The target is an HTH araC/xylS-type domain-containing protein.

Target sequence: MSPGLRPWIAGASVIRPDERRALVHPPDAATALVFRAAAEDGRDGRLTVVGPRTRASYFPGKRLRLCVRLRLSPGAAGVLLGVPVRALVDRAVPLADLWGAAGDRLERDLGRAGPDPFRVLRRIETELAPRIAARTTADAGRDRLLRAAARALAPRPRSEPVAAVARRLAVSERHLREVFTDGVGLSPKRFARIERVRTVLAHAGDGRFAQVAALTGYYDQSHMTADFHSLMGVPPGAFFSGRLPAPRPCQPV

Starting binder sequence: MADEVISLDGEKDIFLDKETGKLTIYVLGVIEDEKSDESVTDILEKVYNGDKSPVKPLTKKIK

Backbone model:
Amino acid sequence: MSPGLRPWIAGASVIRPDERRALVHPPDAATALVFRAAAEDGRDGRLTVVGPRTRASYFPGKRLRLCVRLRLSPGAAGVLLGVPVRALVDRAVPLADLWGAAGDRLERDLGRAGPDPFRVLRRIETELAPRIAARTTADAGRDRLLRAAARALAPRPRSEPVAAVARRLAVSERHLREVFTDGVGLSPKRFARIERVRTVLAHAGDGRFAQVAALTGYYDQSHMTADFHSLMGVPPGAFFSGRLPAPRPCQPV
Amino acid sequence: MADEVISLDGEKDIFLDKETGKLTIYVLGVIEDEKSDESVTDILEKVYNGDKSPVKPLTKKIK
């Protein structure tokens, strides 16, 4: 992997969806590249850019031979894909809509990688790596500011207030908000809410919601429950017991 | 082969089994240390093949 790519990657997954398992997409401040193929040879595969999602989505199960996802760090889409991230919020589009012929070529190459998810991921990484190498010294400064702000605004266990982050990074609060919103596509406040709910999901399963609230930077369980309900569509108790909202009947991604 | 998810910042894949009603949450740990030049793809492939040494469960126990 190119040495410059790693900081911009938040994760990767190989999923083999089936009709038995309903899928939950939690809210996510990150953009992802997703390759989905139903055929065994991968030739019908489609490469989609899934932008930041401000609320959870629930989908019925669907059989696919392969679903490969490369999750980019919050703020990485502008850097790696060359697109205005705000235009992608709550949207999913074919990469070819953004890159034209280059997107079509990558999609075909991924189809030829066949059923091998690791060839698919490596091909995507190879495509993205040169886009980092072209960045200037001025770009690096903005990138550092953006990553530092995202880290500070995520709960660890508490998010830093925007004013304090701006002071520590020696920028005006206005400048920080502008760089952050332009790069991430979300206000700092929306970003922090999403990250807190995702942290609750990461600590999921033991049912100690008051302790989870404290660990994840909420004032109390009621505050956590309200935020979780707003972004997930159900309270945490219902969610973790498997009582989910009705899936959407049709979703193109 | 089983679904595998590598997260550097806490992403989860969440499924509801329609027959049993069980919620399944896939979270594999953050790779944070001095192995910084190993690609996320290489780590995922190791995990997929049964080598869990580069990952840990993302869930923290509350004491």

All structures and binding effects described here are predicted by computation, and none has been measured.

## Variant 1

The starting binder is the first template. What does D3L+I14V+T41K do to it?

Result: Predicted affinity falls sharply, and the variant cannot be placed reliably on the target. In the template, D3 forms a salt bridge with target R21, I14 rests on target V24, L201 and F239, and T41 touches target F118, L121 and R122 while hydrogen-bonding to E125. Disturbing any of these sites could be responsible.

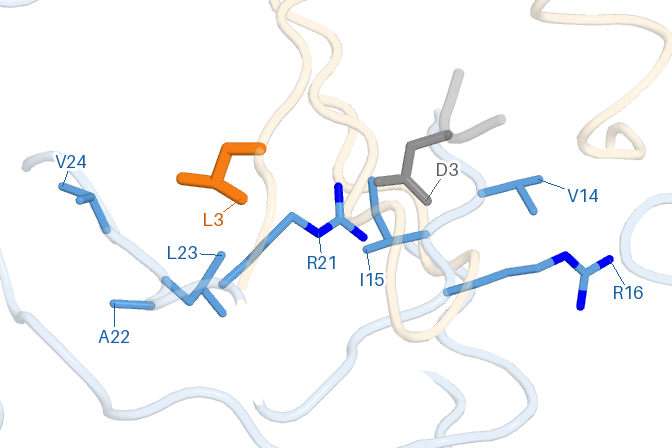
D3L near target I15, R16 and R21, overlaid on the template's pose, with the old side chain gray, the new one orange and target residues blue. Dashes in these pictures mark polar contacts in a single prediction; only those that persist from model to model count as bonds in the text.

## Variant 2

How does L23E+S39L+V40G compare with the template?

Result: It is expected to be a much weaker binder, with no dependable bound structure. Binder L23 originally lies against target F239 and F240, S39 against target M1, and V40 against target I9, G11 and A12. Putting a charge beside the phenylalanines and deleting the valine side chain both plausibly cost nonpolar packing.

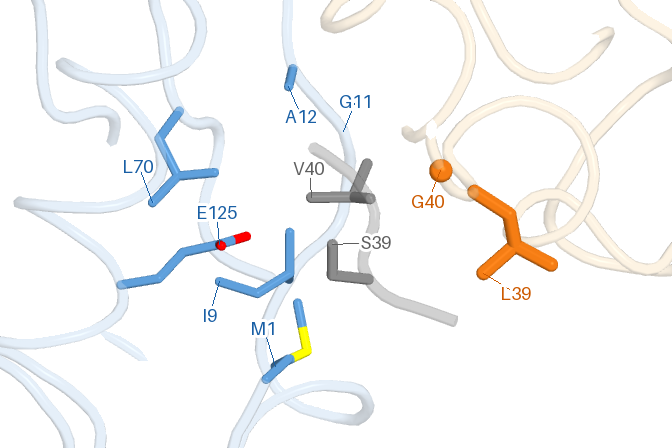
V40G and S39L near target M1, I9, G11 and A12, overlaid on the template's pose.

## Variant 3

What is the effect of K35E+K60V+I62F?

Result: Predicted binding is essentially unchanged, so the template stays. Binder position 35 has no lasting contact before or after, and position 60 only grazes the target. F62 newly reaches target A204 and F240, but the added contact brings the combination no evident gain.

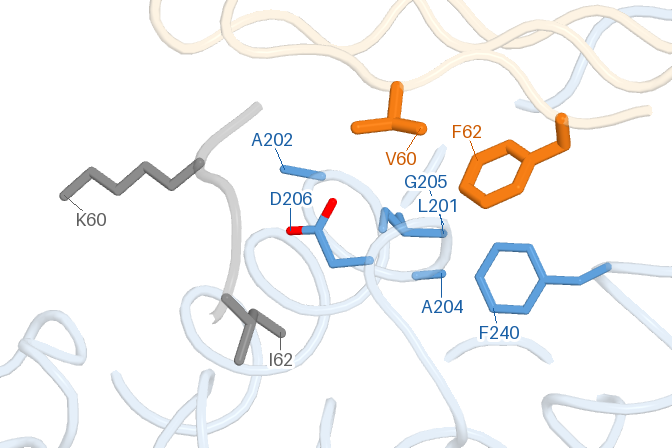
I62F and K60V near target A204, G205 and F240, with the template overlaid on the new pose.

## Variant 4

Does K12I+L16Y+L28P help or hurt?

Result: It is expected to help, and the variant becomes the template. Binder K12 contacts target L201 and A202, whereas I12 leans on target P26 and R198. Y16 keeps the backbone hydrogen bond to target A22 and the contact with L244, and also reaches target G242. Binder position 28 stays out of contact.

The binder's first strand adjusts too, with I6 and L8 forming backbone hydrogen bonds to target V14 and A12. Removing a positive charge near an arginine and adding a broad ring may both contribute, although neither is tested alone.

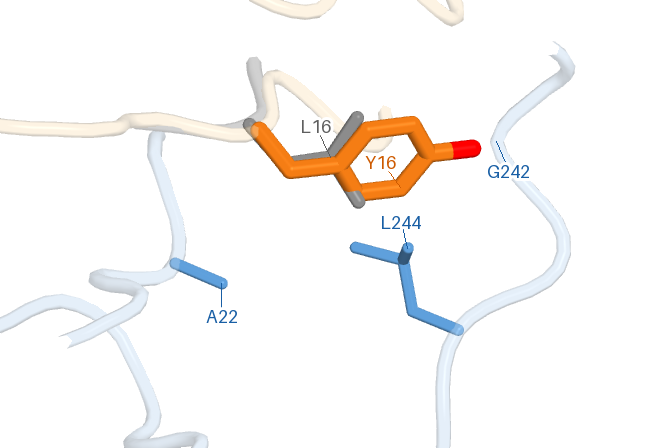
L16Y beside target A22, G242 and L244.

## Variant 5

How does the template respond to I12E+I14F+I25L?

Result: Predicted binding is reduced. Binder position 12 leaves target P26 and R198 for A202. F14 keeps its backbone bond to target V24 but no longer covers P26, and binder position 25 loses its packing against target F240. Poorer coverage of this largely nonpolar patch is a likely cause.

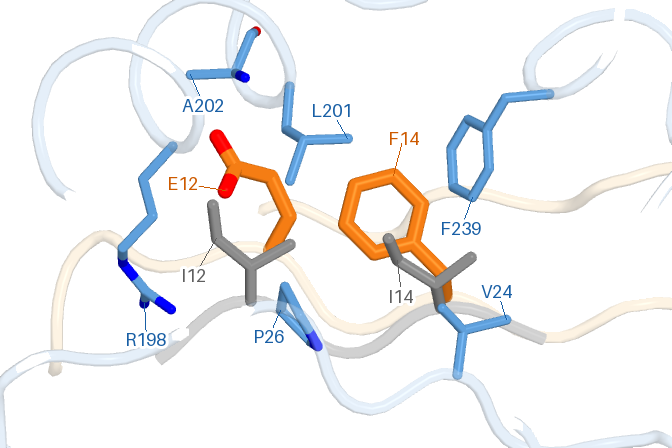
I14F and I12E among target V24, P26, R198, L201, A202 and F239.

## Variant 6

What follows from D17Y+V40K+K60Y?

Result: The variant is expected to be a weaker binder. Binder position 40 trades packing on target G11 and A12 for a hydrogen bond to the backbone of target I9. Y60 contacts target A204 and G205 but gives up the lysine's salt bridge to D206, while Y17 adds a hydrogen bond to target R21. The new bonds apparently do not repay the losses.

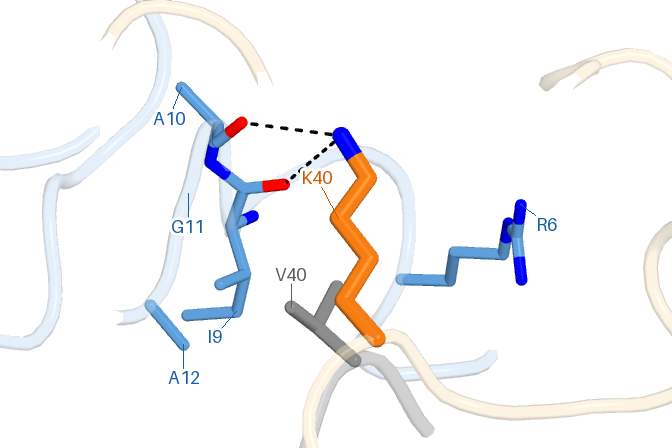
V40K beside target I9, G11 and A12.

## Variant 7

How does E4M+S7H+T41R fare?

Result: Predicted affinity drops steeply, and no trustworthy complex emerges. In the template, E4 hardly meets the target, S7 hydrogen-bonds to target S13, and T41 sits against the target helix bearing R122. Like the lysine in variant 1, a long, positive arginine may fit poorly there, though S7H could also matter.

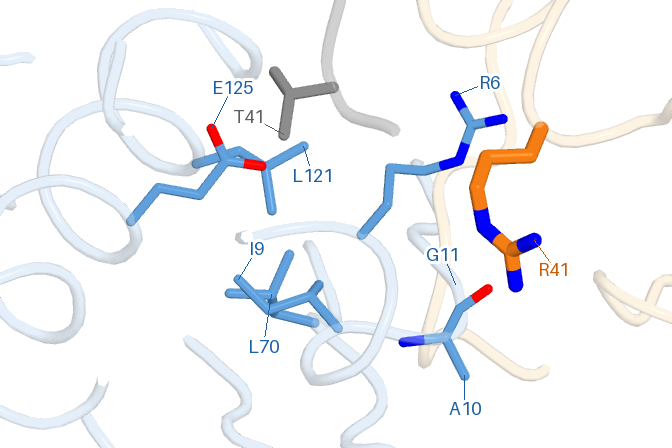
T41R near target L70, L121 and E125, overlaid on the template's pose.

## Variant 8

What happens with E11Q+D13P?

Result: Predicted affinity rises, and both substitutions are carried forward. In this binder loop, E11 forms salt bridges with target R69 and R71 but lies near the like-charged target D28, and D13 also pairs with R69. Afterward, Q11 hydrogen-bonds to target S13 and R69, and P13 rests on target I15. Less repulsion, new packing and a loop stiffened by proline may together outweigh the lost salt bridges.

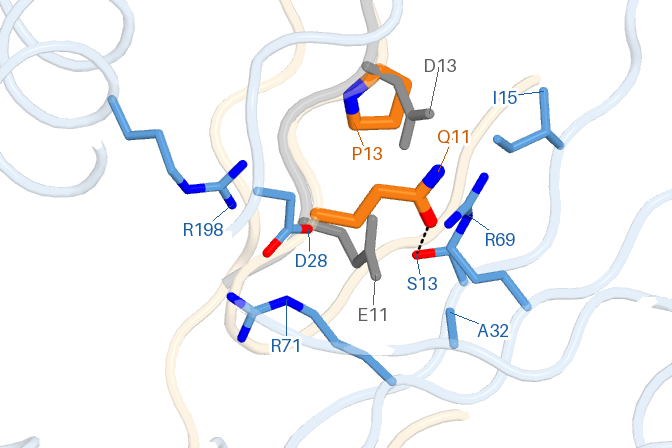
E11Q and D13P with target S13, I15, D28, R69 and R71.

## Variant 9

Which way does D9N+Q11D+P57A move the prediction?

Result: Predicted binding is improved, making this variant the template. Binder D9 only skims the target, whereas N9 hydrogen-bonds to the backbone of target A10 and, through its own backbone, to target R71. D11 restores a salt bridge with target R69 and bonds through its backbone to target S13. Binder position 57 remains out of contact.

The negative charge near target D28 returns, so charge removal at binder position 11 is evidently not required. A better-fitting set of hydrogen bonds around the loop is a plausible explanation.

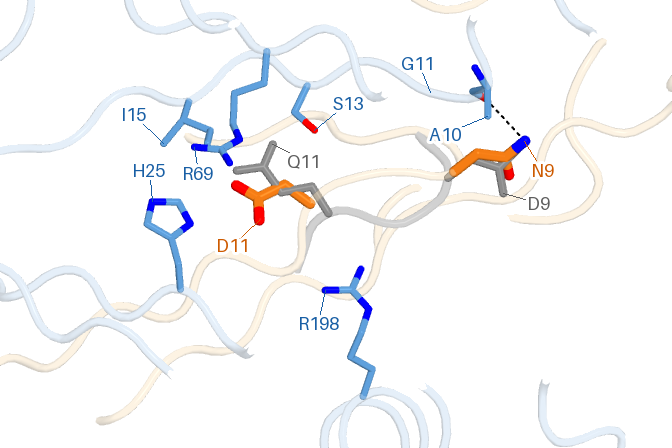
Q11D and D9N with target A10, S13 and R69.

## Variant 10

What does D37F+S39Y+I43W do?

Result: The combination is expected to hurt considerably. Binder Y39 reaches target M1 and S2 but loses the serine's hydrogen bond to target E125. Where I43 packs against target R6, W43 merely brushes it, as does F37. Farther away, binder E4 and S7 lose their bonds to the target, suggesting that the bulky rings disturb how the binder sits.

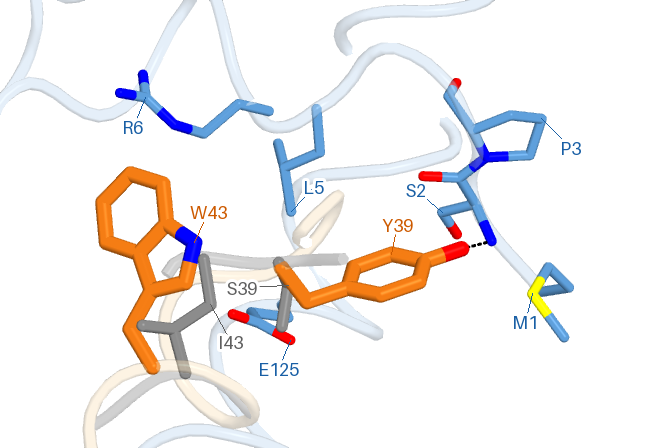
S39Y and I43W near target M1, S2, R6 and E125.

## Variant 11

Is D17E+L23F+I43T expected to strengthen or weaken binding?

Result: Predicted affinity falls. Binder E17 lacks the aspartate's salt bridge to target R20, and T43 replaces packing on target R6 with a hydrogen bond. F23 retains target F239 and F240 and adds G242 and L244, while binder I14 loses its packing on target V24. The larger ring may displace its neighbors, but its effect is not isolated.

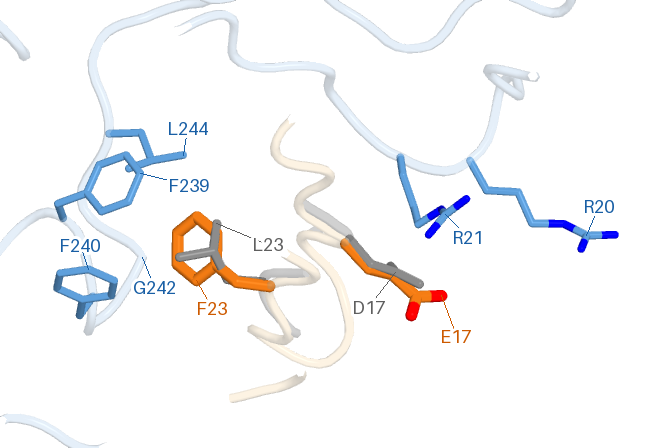
L23F and D17E with target R20, R21, F239 and F240.

## Variant 12

What comes of D42I+E45I+Y48F in the binder's helix?

Result: Predicted binding is greatly reduced, and the binder shifts on the target. In the template, D42 and E45 form salt bridges with target R122, and E45 and Y48 lie against target F118. Neither isoleucine holds a contact, and F48 ends up at target A204, G205 and F240. The original polar side chains probably help position the helix.

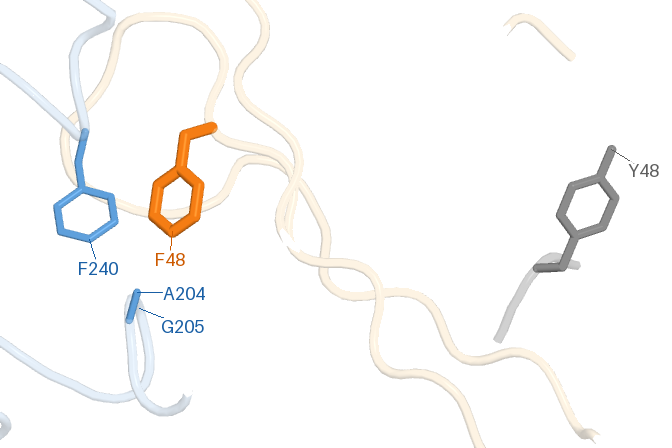
Y48F near target A204, G205 and F240, with the template overlaid on the new pose.

## Variant 13

How does L23F+D37P+E45K compare with the template?

Result: It is expected to be a weaker binder. Binder F23 again extends to target G242 and L244, and position 37 stays out of contact. K45 still touches target F118 but cannot form a salt bridge with R122. That charge reversal is a reasonable suspect, although L23F, shared with variant 11, may contribute.

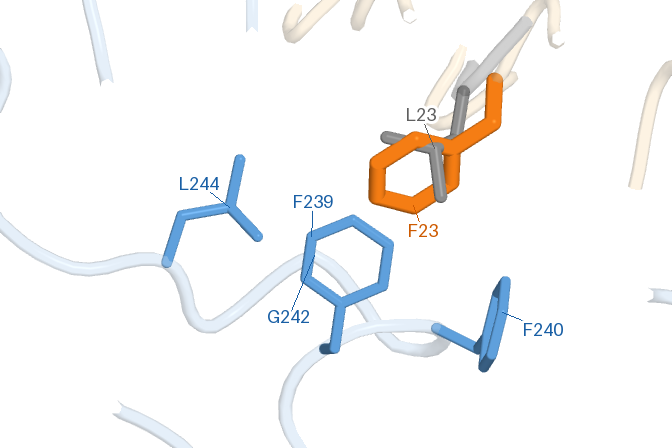
L23F against target F239, F240, G242 and L244.

## Variant 14

What is the outcome of E4R+L8F+L23Q?

Result: Predicted affinity falls a long way. Binder R4 loses the glutamate's salt bridge to target R21 and its backbone bond to target R16. The polar Q23 scarcely reaches target F239 and F240, while F8 simply preserves the backbone bond to target A12. The contacts therefore point to binder positions 4 and 23, without separating them.

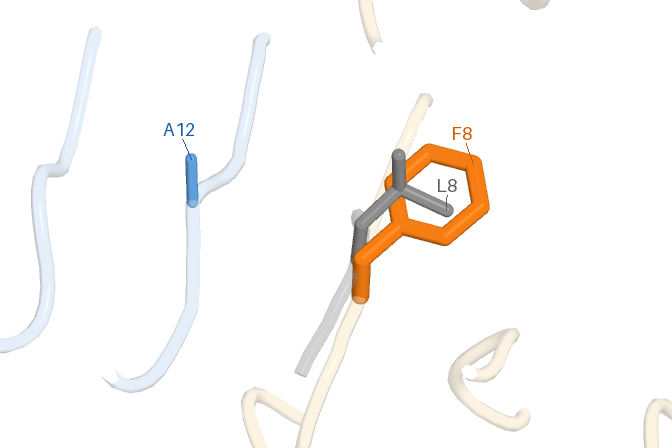
L8F beside target A12.

## Variant 15

Does V5I+I14F+D37G change predicted binding?

Result: It is expected to hurt badly. Yet binder I5 and F14 keep the target partners of the residues they replace, and position 37 still has none. Elsewhere, binder D11 loses its bond to target S13 and I12 loses target P26. The ring might nudge that loop, but these contacts do not explain so large an effect.

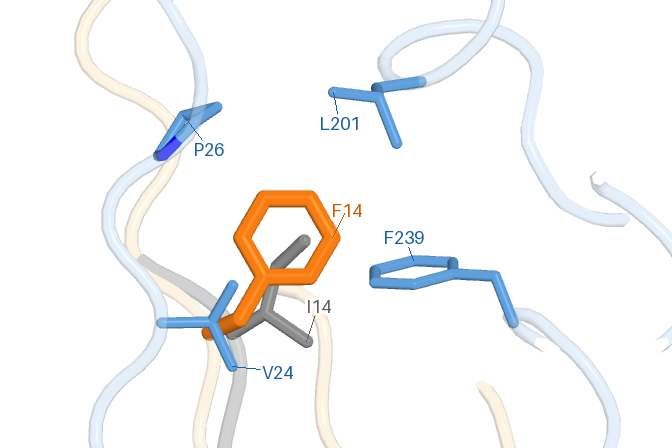
I14F among target V24, P26, L201 and F239.

## Variant 16

How does the template respond to P13L+V40F?

Result: Predicted binding is strongly reduced. Binder L13 still touches target I15, and F40 adds target R6 and I9 to the contacts with G11 and A12. However, binder N9 loses its bond to target A10, and E4 switches its salt bridge from target R21 to R16. Crowding by the ring or a looser loop without proline could be the cause.

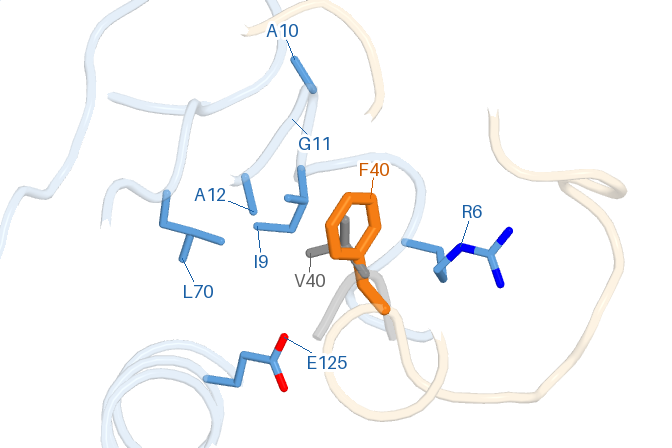
V40F beside target R6, I9, G11 and A12.

## Variant 17

What happens with I14F+Y16L+I62F?

Result: The variant is expected to be a far weaker binder. Binder L16 gives up the tyrosine's packing and hydrogen bond at target G242. F14 keeps the same partners, but binder D11 and P13 lose contacts with target S13 and I15, respectively. F62 adds target A204 and F240, as in the neutral variant 3, so the other substitutions seem likelier causes.

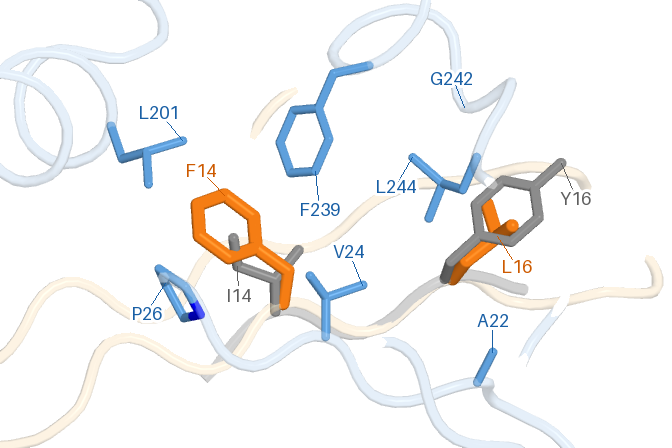
I14F and Y16L with target V24, P26, F239, G242 and L244.

## Variant 18

What is the effect of E4V+F15D+T41H?

Result: Predicted affinity falls sharply, leaving the binder's placement uncertain. In the template, E4 pairs with target R21, F15 covers target P17, R21 and L23, and T41 hydrogen-bonds to target E125. The substitutions remove a complementary charge, delete an aromatic ring and enlarge a closely surrounded residue, any of which could be costly.

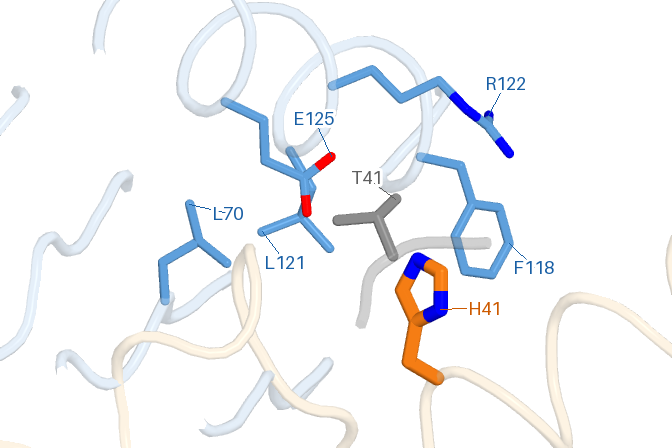
T41H near target F118, L121, R122 and E125, overlaid on the template's pose.

## What the predictions favor

The best design overall is variant 9, which is expected to be a much stronger binder than the starting sequence. It carries D9N+E11D+K12I+D13P+L16Y+L28P+P57A.

Final binder sequence: MADEVISLNGDIPIFYDKETGKLTIYVPGVIEDEKSDESVTDILEKVYNGDKSPVKALTKKIK

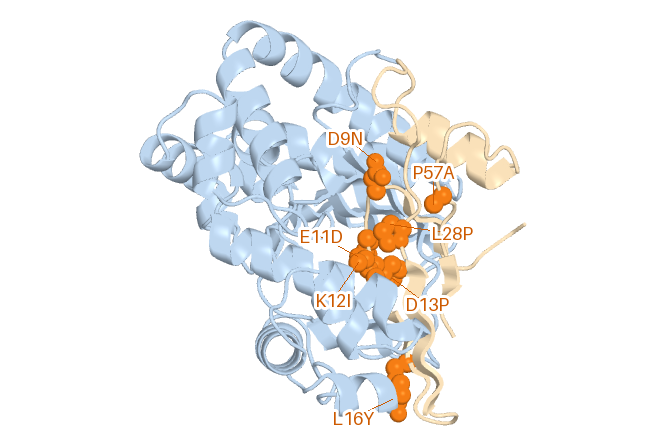
The whole final complex, with the target pale blue, the binder pale orange and side chains that differ from the start shown as orange spheres.

The predictions favor a binder whose strands pair with the target's backbone: I6 and L8 with target V14 and A12, and I14 and Y16 with target V24 and A22. Side-chain preferences are inferences, since every variant changes several positions. In the loop between these strands, the favored combination is polar N9 and D11 toward target R71 and R69, followed by nonpolar I12 and P13.

The target patch around L201, F239 and F240 appears to suit medium-sized aliphatic side chains, namely binder I14 and L23. Aromatic rings have a place at binder F15 and Y16. On the binder's helix, the predictions favor compact V40 and T41, with acidic D42 and E45 facing target R122 and Y48 against target F118. Binder E4 and D17 likewise complement target R21 and R20.

The predictions argue against removing those acids, placing phenylalanine at binder position 14, or putting a polar or aromatic residue at 23. They also disfavor glycine or a large side chain at 40, and lysine, arginine or histidine at 41. Reaching more of the target with a bigger side chain is not enough, and the predictions favor residues that fit while preserving the backbone pairing around them.